# A helical minibinder on a DUF4352 domain: design notebook

The surface to be covered combined strands, loops and a short helical stretch, and it offered exposed aromatic rings, small hydroxyl side chains, and both acidic and basic groups. It belongs to a DUF4352 domain-containing protein from Bacteroidota. The binder was a small helical protein of 66 residues. All the structures below are models and every verdict on binding was computed from them, so each effect is a prediction, not a measurement.

Target sequence: MKKISLIAIFSASLFVLSCKPKTGSNESADSKKDSTATQQTASPTTATPPATTTPANAPKTYTVTFTPDTAILGKKQEAAIKVTPVGATDLSDPDGKSQGIELTFKVTLTNKNKIGGNSIGVAPSDFRLVLDNNTSISQASGSYVSAEPESTKESEVITYRIPAGAKPKALNLFYDETRATVQVSLK

Starting binder sequence: DYDQRYQDLMRELLELERKARRRQARGERRPSREDREYMLYLLNKMRRYRSNADELYRYFYQRYLQ

Structure prediction before any mutation:
């Protein structure tokens, strides 16, 4: 049986340490521009100040590409699913030793059923990440997203923790006996 | 793979149950509507992988979904 609970405890603490967009707290939560589109001033990229007063070594990050980034699934093609990368970041302990890569993305689910039909949903466990050594891993965290007929909903972040030495290759999506594969590239 | 997919579903379900138990400790009798939908989704998928998950389904239904 496994004391899987023990493993979860370790994952939870690492997950919390790895990411907080606490940058500034908050949150602005994506700083949704409160005005119109003129915020395209080109956000300063990054360089926002580190969230802490200690000297920060910015972790290495990667650009994530999903190809294709959409799929239509379900026996009646009722689920239009889009995956959108949020980011991928090297994980290192304080001694600089790599502990792998944290890959995050969101799911946008559109229910193509007509009004009066059924709601549909996608759970994080409907995905599996295939690594370049051909093993598959499960998500470290994520949340369920559901959409009512003719509506579109975006999930919270889904996170994979890729072990050191491995790279992601593909994301498999399984929905109601239908499947899609998304190629994953990090640059 | 089949066995791993069932274990992934079980892990999600147990995390969701821990969340529900924390709500109960605060006096909230039922999980949120979203969490109940999520539990039901996981349980129905688990039943598709193993027929003996019917007892697990009945346990969660009686305890959290009624």
């Amino acid at each position: 049986m496994k004391k899987i609970s023990l493993i979860a405890i370790f994952s939870a603490s690492l997950f919390v340490l790895s990411c907080k967009p606490k940058t500034g707290s908050n949150e602005s939560a994506d700083s949704k521009k409160d005005s119109t589109a003129t915020q395209q001033t080109a956000s300063p990229t990054t360089a926002t100040p580190p969230a802490t007063t200690t000297p920060a070594n910015a972790p290495k990050t990667y650009t994530v590409t999903f190809t294709p980034d959409t799929a239509i699934l379900g026996k009646k093609q009722e689920a239009a699913i889009k995956v959108t990368p949020v980011g991928a970041t090297d994980l290192s302990d304080p001694d600089g030793k790599s502990q792998g890569i944290e890959l995050t993305f969101k799911v946008t689910l559109t229910n193509k059923n007509k009004i009066g039909g059924n709601s549909i949903g996608v759970a994080p466990s409907d995905f599996r990440l295939v690594l370049d050594n051909n093993t598959s891993i499960s998500q470290a965290s994520g949340s369920y997203v559901s959409a009512e007929p003719e509506s579109t909903k975006e999930s919270e972040v889904i996170t994979y923790r890729i072990p050191a030495g491995a790279k992601p290759k593909a994301l498999n999506l399984f929905y109601d006996e239908t499947r899609a594969t998304v190629q994953v590239s990090l640059k | 793979d089949y066995d791993q997919r069932y274990q992934d579903l079980m892990r999600e379900l147990l995390e969701l149950e821990r969340k529900a138990r924390r709500r109960q400790a605060r006096g909230e009798r039922r999980p949120s509507r979203e969490d109940r939908e999520y539990m039901l989704y996981l349980l129905n998928k688990m039943r598709r992988y193993r027929s003996n998950a019917d007892e697990l389904y009945r346990y969660f239904y009686q305890r959290y979904l009624q």

In the starting model, helices 1 and 2 of the binder did the work. On helix 1, the binder's Arg5 lay against the target's Phe174, Gln4 touched Arg128, Asp8 formed a salt bridge with Arg128 and a hydrogen bond with Ser138, and Glu12 hydrogen-bonded around Ser125 and Gln139. On helix 2, Tyr38 and Tyr41 sat near the target's Tyr144, while Lys45 and Arg48 paired with acidic residues: Lys45 with Asp126, Arg48 with Asp176 and Glu177.

## 1. Y38Q

The first mutation, Y38Q, replaced an aromatic residue on helix 2 of the binder with a polar amide. The result was a poorer predicted binder, and the starting design remained the best so far. Tyr38 had rested on the target's Pro124 and Tyr144. Glutamine could not be placed dependably in the model, so its contacts are unknown. The likely loss is the flat aromatic surface that suited a proline and a tyrosine.

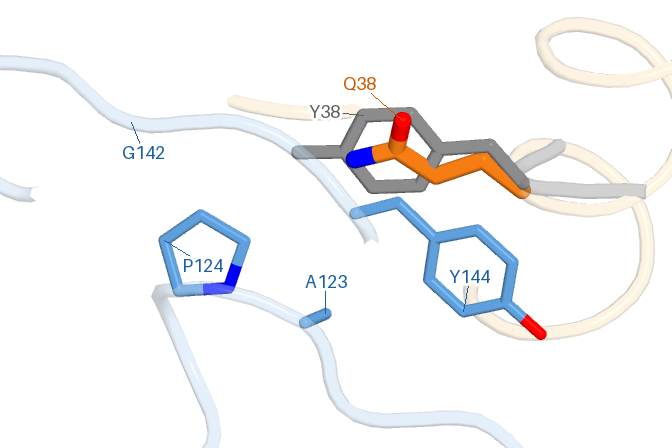
Y38Q, with the old side chain in gray, the new one in orange and the target's Ala123, Pro124, Gly142 and Tyr144 in blue. Each close-up shows one of several predicted models, with close polar atoms joined by dashes; some don't hold up in repeat predictions, and the text doesn't count them.

## 2. R5E

R5E reversed the charge at a helix 1 position near the start of the binder. Predicted binding was weaker, and the mutation was not kept. Arg5 had lain against the target's Phe174. The model gave no reliable placement for the glutamate, so what it touched cannot be said. One plausible reason is that a shorter, acidic side chain covers an aromatic ring less well.

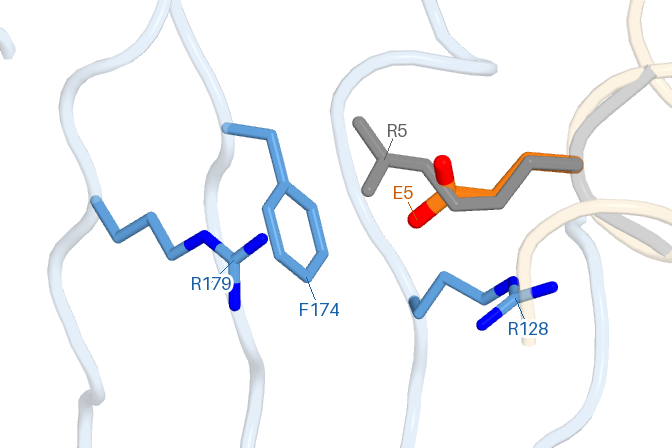
R5E on the binder, shown with the target's Arg128, Phe174 and Arg179.

## 3. Y41F

Y41F removed a single hydroxyl group from helix 2 of the binder and kept the ring. This was a poorer predicted binder, so Tyr41 stayed. That tyrosine had hydrogen-bonded to the backbone of the target's Gly121 and to Asp126, while its ring lay against Gly121, Ala123 and Tyr144. The phenylalanine variant had no trustworthy pose, but phenylalanine has no hydroxyl with which to make those hydrogen bonds, which probably explains the drop.

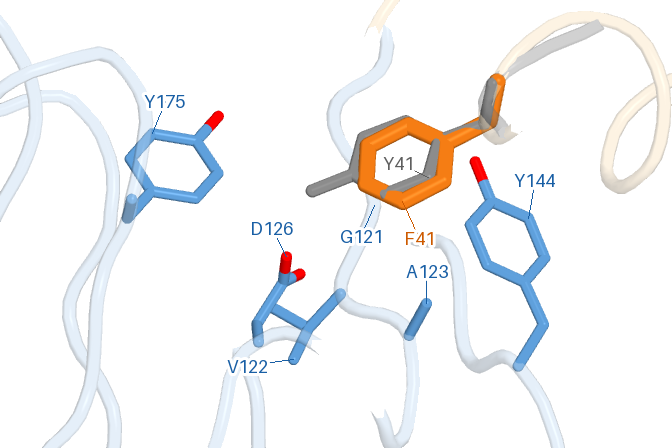
Y41F on the binder, shown with the target's Gly121, Val122, Ala123, Asp126, Tyr144 and Tyr175.

## 4. D8W

D8W exchanged a small acid on helix 1 for a large aromatic residue. Predicted binding weakened, and the best design so far was unchanged. Asp8 had paired with the target's Arg128 and hydrogen-bonded to Ser138. Tryptophan carries no charge to answer that arginine, which is a reasonable guess at the cause, although the variant's own placement was too uncertain to read.

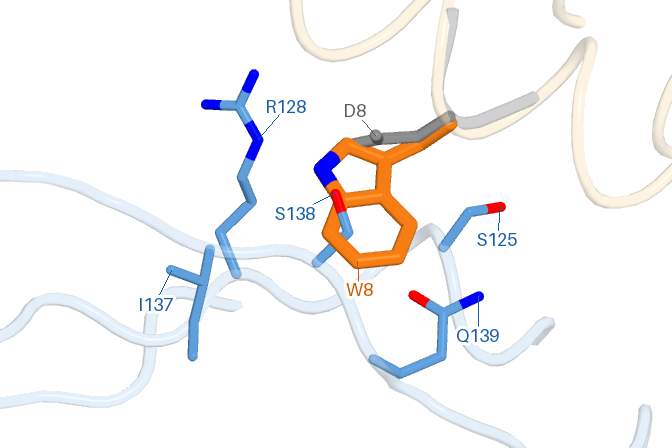
D8W on the binder, shown with the target's Ser125, Arg128, Ile137, Ser138 and Gln139.

## 5. R11E + R48G

This round joined R11E on helix 1 to R48G on helix 2. The pair made a poorer predicted binder and was set aside. Arg11 had only grazed the target's Ser138, whereas Arg48 had held salt bridges with Asp176 and Glu177. Glycine has no side chain to replace those, but the mutations were made together and the pose was unreliable, so the blame cannot be divided between them.

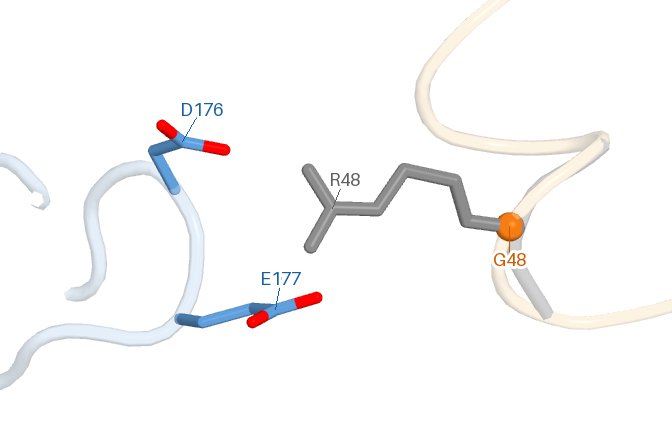
R48G on the binder, shown with the target's Asp176 and Glu177.

## 6. L9H

L9H put a polar, ring-bearing residue in place of a greasy one on helix 1. It was a far better predicted binder and became the best design so far. Leu9 had made only a glancing contact with the target's Ser125. His9 hydrogen-bonded to Ser125 and also lay against Asp126. The binder settled into a somewhat different pose, in which Arg11 gained a hydrogen bond to Ser138. A polar side chain probably suits this serine and aspartate better than leucine does, though the shift may have contributed.

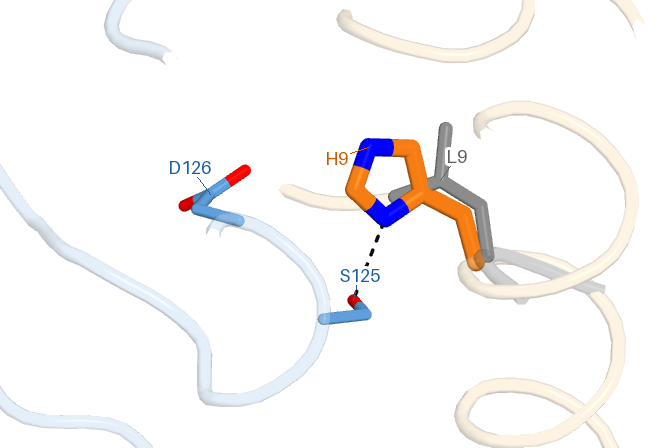
L9H on the binder, shown with the target's Ser125 and Asp126.

## 7. R21T

R21T shortened a charged side chain far along helix 1. Predicted binding came out about the same, and the L9H design remained the one to build on. Neither Arg21 nor Thr21 had a steady contact with the target, which fits the lack of effect, even though the modelled pose moved a little.

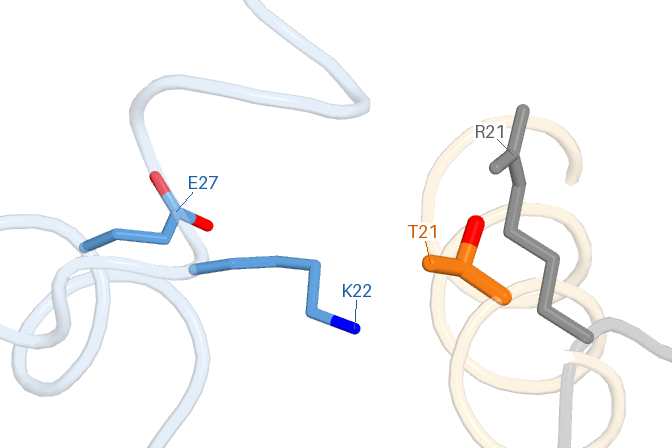
R21T on the binder, shown with the target's Lys22 and Glu27.

## 8. R5E

R5E was tried again, now beside His9. Once more it was a poorer predicted binder, and Arg5 was retained. This time the model could be read: Glu5 still touched the target's Phe174 and gained a salt bridge with Arg179, while Asp8 regained a hydrogen bond to Ser138. These contacts look favorable, so they do not explain the decline. The new salt bridge evidently did not make up for whatever was lost.

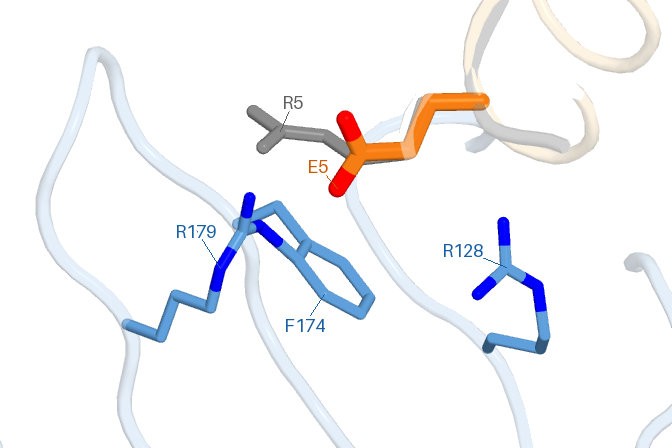
R5E on the binder, shown with the target's Arg128, Phe174 and Arg179.

## 9. E34F + N52E

Here E34F, on helix 2, was combined with N52E, on helix 3. Predicted binding was stronger, and both mutations were carried forward. Glu34 had no steady contact with the target, but Phe34 lay against Tyr144. Position 52 touched nothing consistently before or after. The pose also shifted, and Tyr38 now reached the target's Ser143. Contact between the aromatic Phe34 and Tyr144 is the most visible candidate for the gain, but N52E was never separated from it.

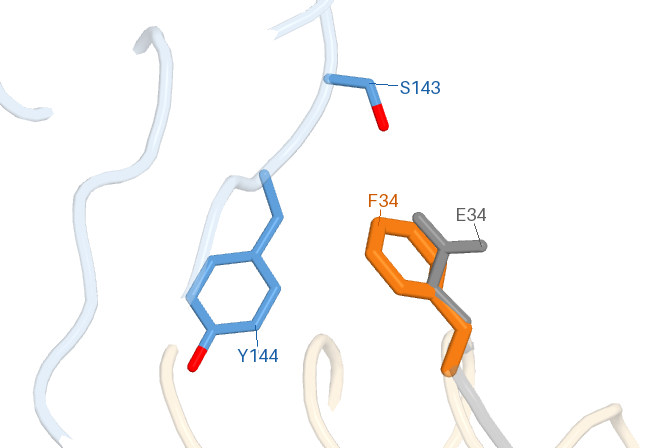
E34F on the binder, shown with the target's Ser143 and Tyr144.

## 10. Y38Q

Y38Q was repeated with Phe34 now close by on the same helix. It was again a poorer predicted binder, and Tyr38 stayed. The tyrosine had been touching the target's Ser143 and Tyr144; glutamine kept Tyr144 but lost Ser143. Glutamine has no aromatic ring to set against Tyr144, which may be why a surviving contact was worth less.

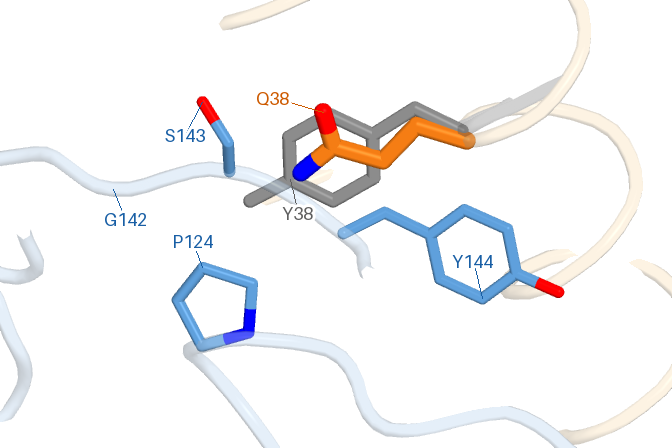
Y38Q on the binder, shown with the target's Pro124, Gly142, Ser143 and Tyr144.

## 11. E12I

E12I turned an acidic residue in the middle of helix 1 into a greasy one. Predicted binding was far weaker, and the mutation was dropped. Glu12 had hydrogen-bonded to the side chains of the target's Ser125 and Gln139 and to the backbone of Ser125, while also resting on Pro124. Isoleucine's side chain cannot form hydrogen bonds, a likely reason for so large a fall, although its pose was not dependable.

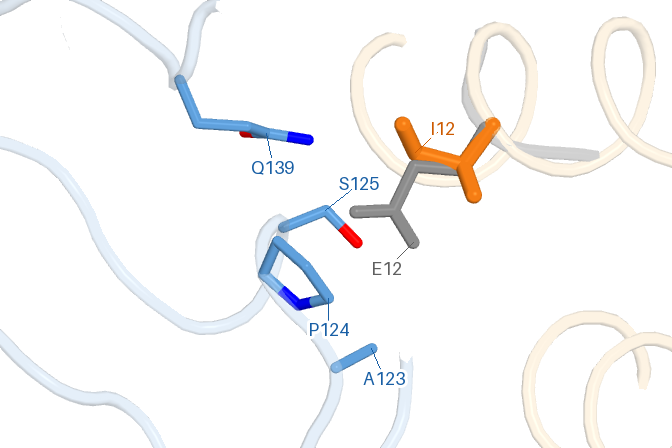
E12I on the binder, shown with the target's Ala123, Pro124, Ser125 and Gln139.

## 12. Y38R

Y38R placed a long, positively charged side chain where the tyrosine had been. This was a far poorer predicted binder, and the best design so far did not change. Tyr38 had been lying against the target's Ser143 and Tyr144. The arginine could not be positioned with any confidence. As with glutamine, the aromatic ring was gone, and here a charge was added with no clear partner.

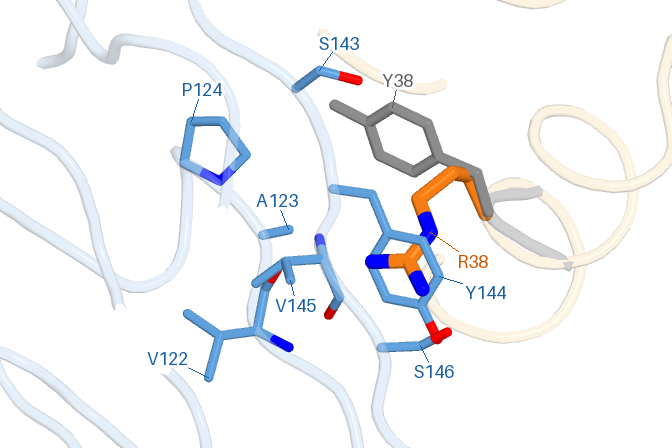
Y38R on the binder, shown with the target's Val122, Ala123, Pro124, Ser143, Tyr144, Val145 and Ser146.

## 13. R5Y

R5Y brought an aromatic ring to the helix 1 position where glutamate had been tried. The outcome was a better predicted binder, and the mutation was carried forward. Arg5 had touched only Phe174; Tyr5 lay against the target's Asp126, Phe127, Arg128 and Phe174. With a shift in pose, the binder's Tyr2 and Tyr49 also came against Phe174. Lys45 exchanged a salt bridge with Asp176 for one with Asp126, Arg48 gave up its link to Glu177, and Tyr38 left Ser143. More aromatic contact around Phe174 probably outweighed those losses.

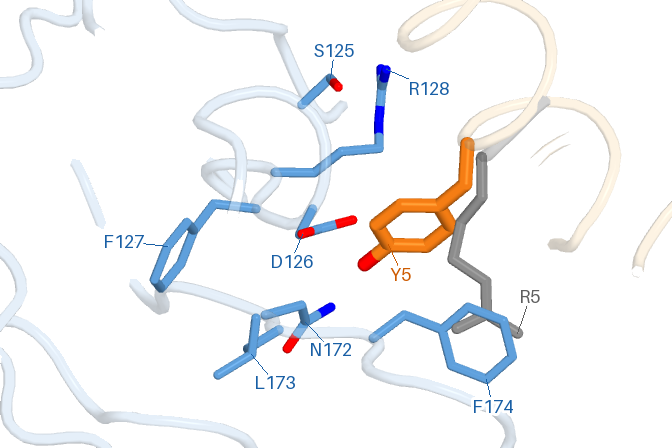
R5Y on the binder, shown with the target's Ser125, Asp126, Phe127, Arg128, Asn172, Leu173 and Phe174.

## 14. Y38Q

Y38Q was tested once more, now alongside Tyr5. Predicted binding was weaker, and Tyr38 was kept. Both the tyrosine and the glutamine touched the target's Tyr144, so the difference probably lies in the quality of that contact, ring against ring versus amide against ring. Elsewhere, the binder's Tyr41 lost its contact with Val122.

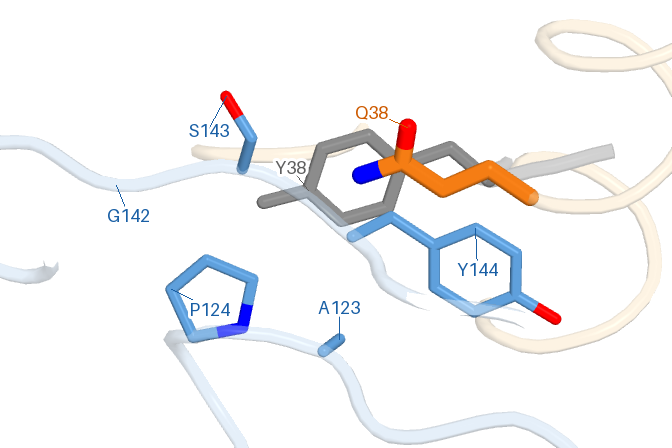
Y38Q on the binder, shown with the target's Ala123, Pro124, Gly142, Ser143 and Tyr144.

## 15. Y38Q + R48L

This round paired Y38Q with R48L, both on helix 2. Together they gave a far poorer predicted binder, and neither was adopted. Gln38 still reached the target's Tyr144, but Leu48 only skimmed Asp176, where Arg48 had formed a salt bridge. Leucine has no charge to offer that aspartate. How much each mutation contributed could not be told from the pair.

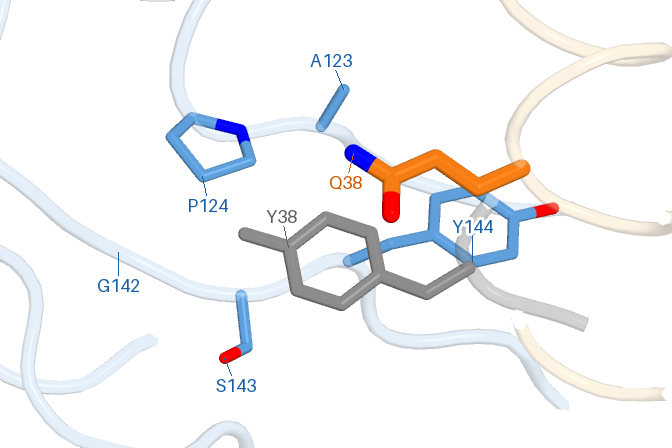
Y38Q on the binder, shown with the target's Ala123, Pro124, Gly142, Ser143 and Tyr144.

## 16. K19Y + L42V

K19Y, on helix 1, was joined by L42V, on helix 2. The double mutant was a poorer predicted binder, and the best design so far held. Position 19 had no steady contact with the target in either form. Leu42 had lightly brushed Ala123 and Ser125, and the smaller valine lost even that. Tyr38 regained Ser143, while Glu12 lost its contact with Pro124. These small changes do not settle which mutation did the harm.

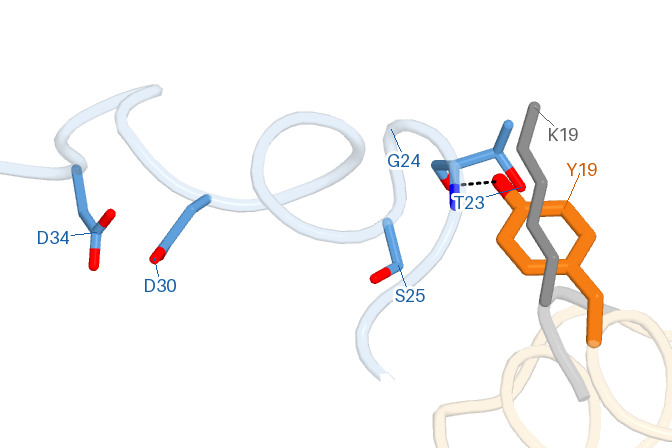
K19Y on the binder, shown with the target's Thr23, Gly24, Ser25, Asp30 and Asp34.

## 17. E12H + R48I

E12H changed the central acid of helix 1 and R48I removed a charge from helix 2. Predicted binding was far weaker, and both were rejected. Glu12 had been hydrogen-bonded to the target's Ser125 and Gln139, and Arg48 had paired with Asp176. The model offered no dependable pose for the variant. E12I alone had also caused a large fall, so the loss of Glu12 is a reasonable suspect, but this pair does not isolate it.

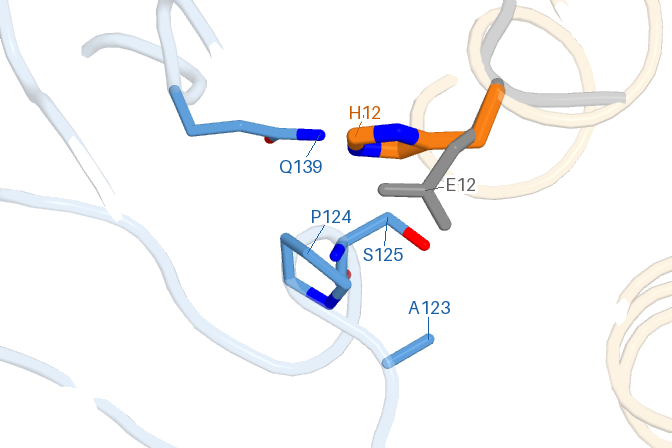
E12H on the binder, shown with the target's Ala123, Pro124, Ser125 and Gln139.

## 18. R48L

R48L was now made on its own. Predicted binding was about the same, and the best design so far was left as it stood. Arg48's salt bridge with the target's Asp176 gave way to simple contact between Leu48 and the same residue. That near-tie suggests the salt bridge added little in this setting.

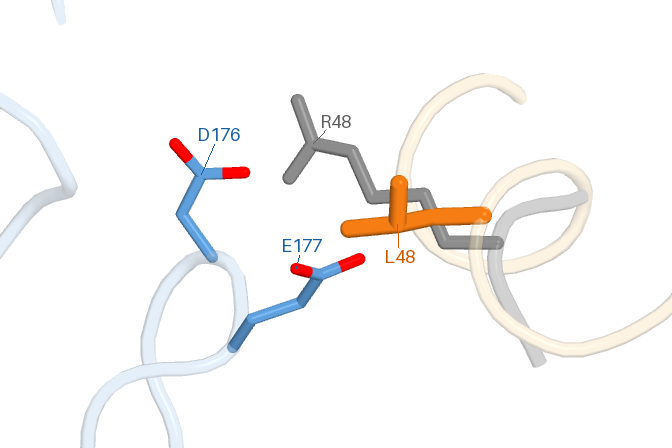
R48L on the binder, shown with the target's Asp176 and Glu177.

## The final design

The overall best was the design reached with R5Y, which also carried L9H, E34F and N52E. It was a far better predicted binder than the starting design, and its modelled interface was confident.

Final binder sequence: DYDQYYQDHMRELLELERKARRRQARGERRPSRFDREYMLYLLNKMRRYRSEADELYRYFYQRYLQ

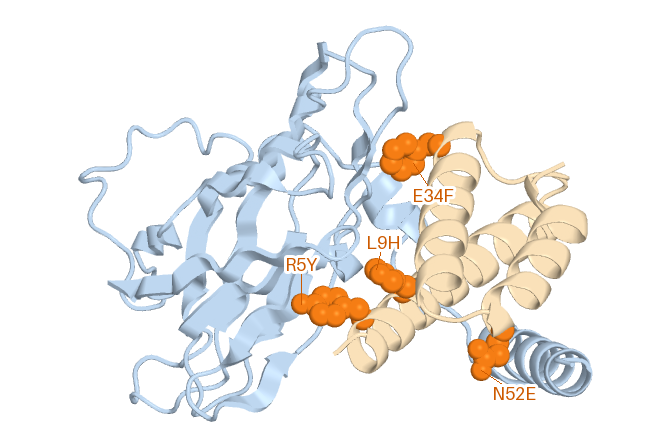
The whole final complex, with the target in pale blue, the binder in pale orange and the side chains that differ from the start as orange spheres.

## What this target wants from a binder

The predictions favor a binder that sets aromatic rings against the target's Phe174 and Tyr144 and polar or charged groups between them. Near Phe174, position 5 did best as tyrosine; arginine was acceptable, and glutamate was worse in both backgrounds despite a salt bridge in one. Near Tyr144, position 38 should stay tyrosine, since glutamine and arginine both weakened predicted binding. Phenylalanine at position 34 looks helpful, with the caution that it arrived together with N52E.

Around Ser125 and Asp126, hydrogen-bonding side chains are favored. Histidine at position 9 far outdid leucine. Glutamate at position 12 looks hard to replace: isoleucine cost a great deal, and histidine fared equally badly, though only alongside R48I. Tyrosine at position 41 needs its hydroxyl as well as its ring, and aspartate at position 8, which faces the target's Arg128, was preferred to tryptophan.

Position 48 is more forgiving. Leucine matched arginine when tested alone, yet changes there accompanied losses whenever another mutation was present, so removing that charge is safest when the rest of the interface is intact. Position 21, away from the target, tolerated change. Above all, the models advise against giving up the aromatic ring at position 38 or the acid at position 12.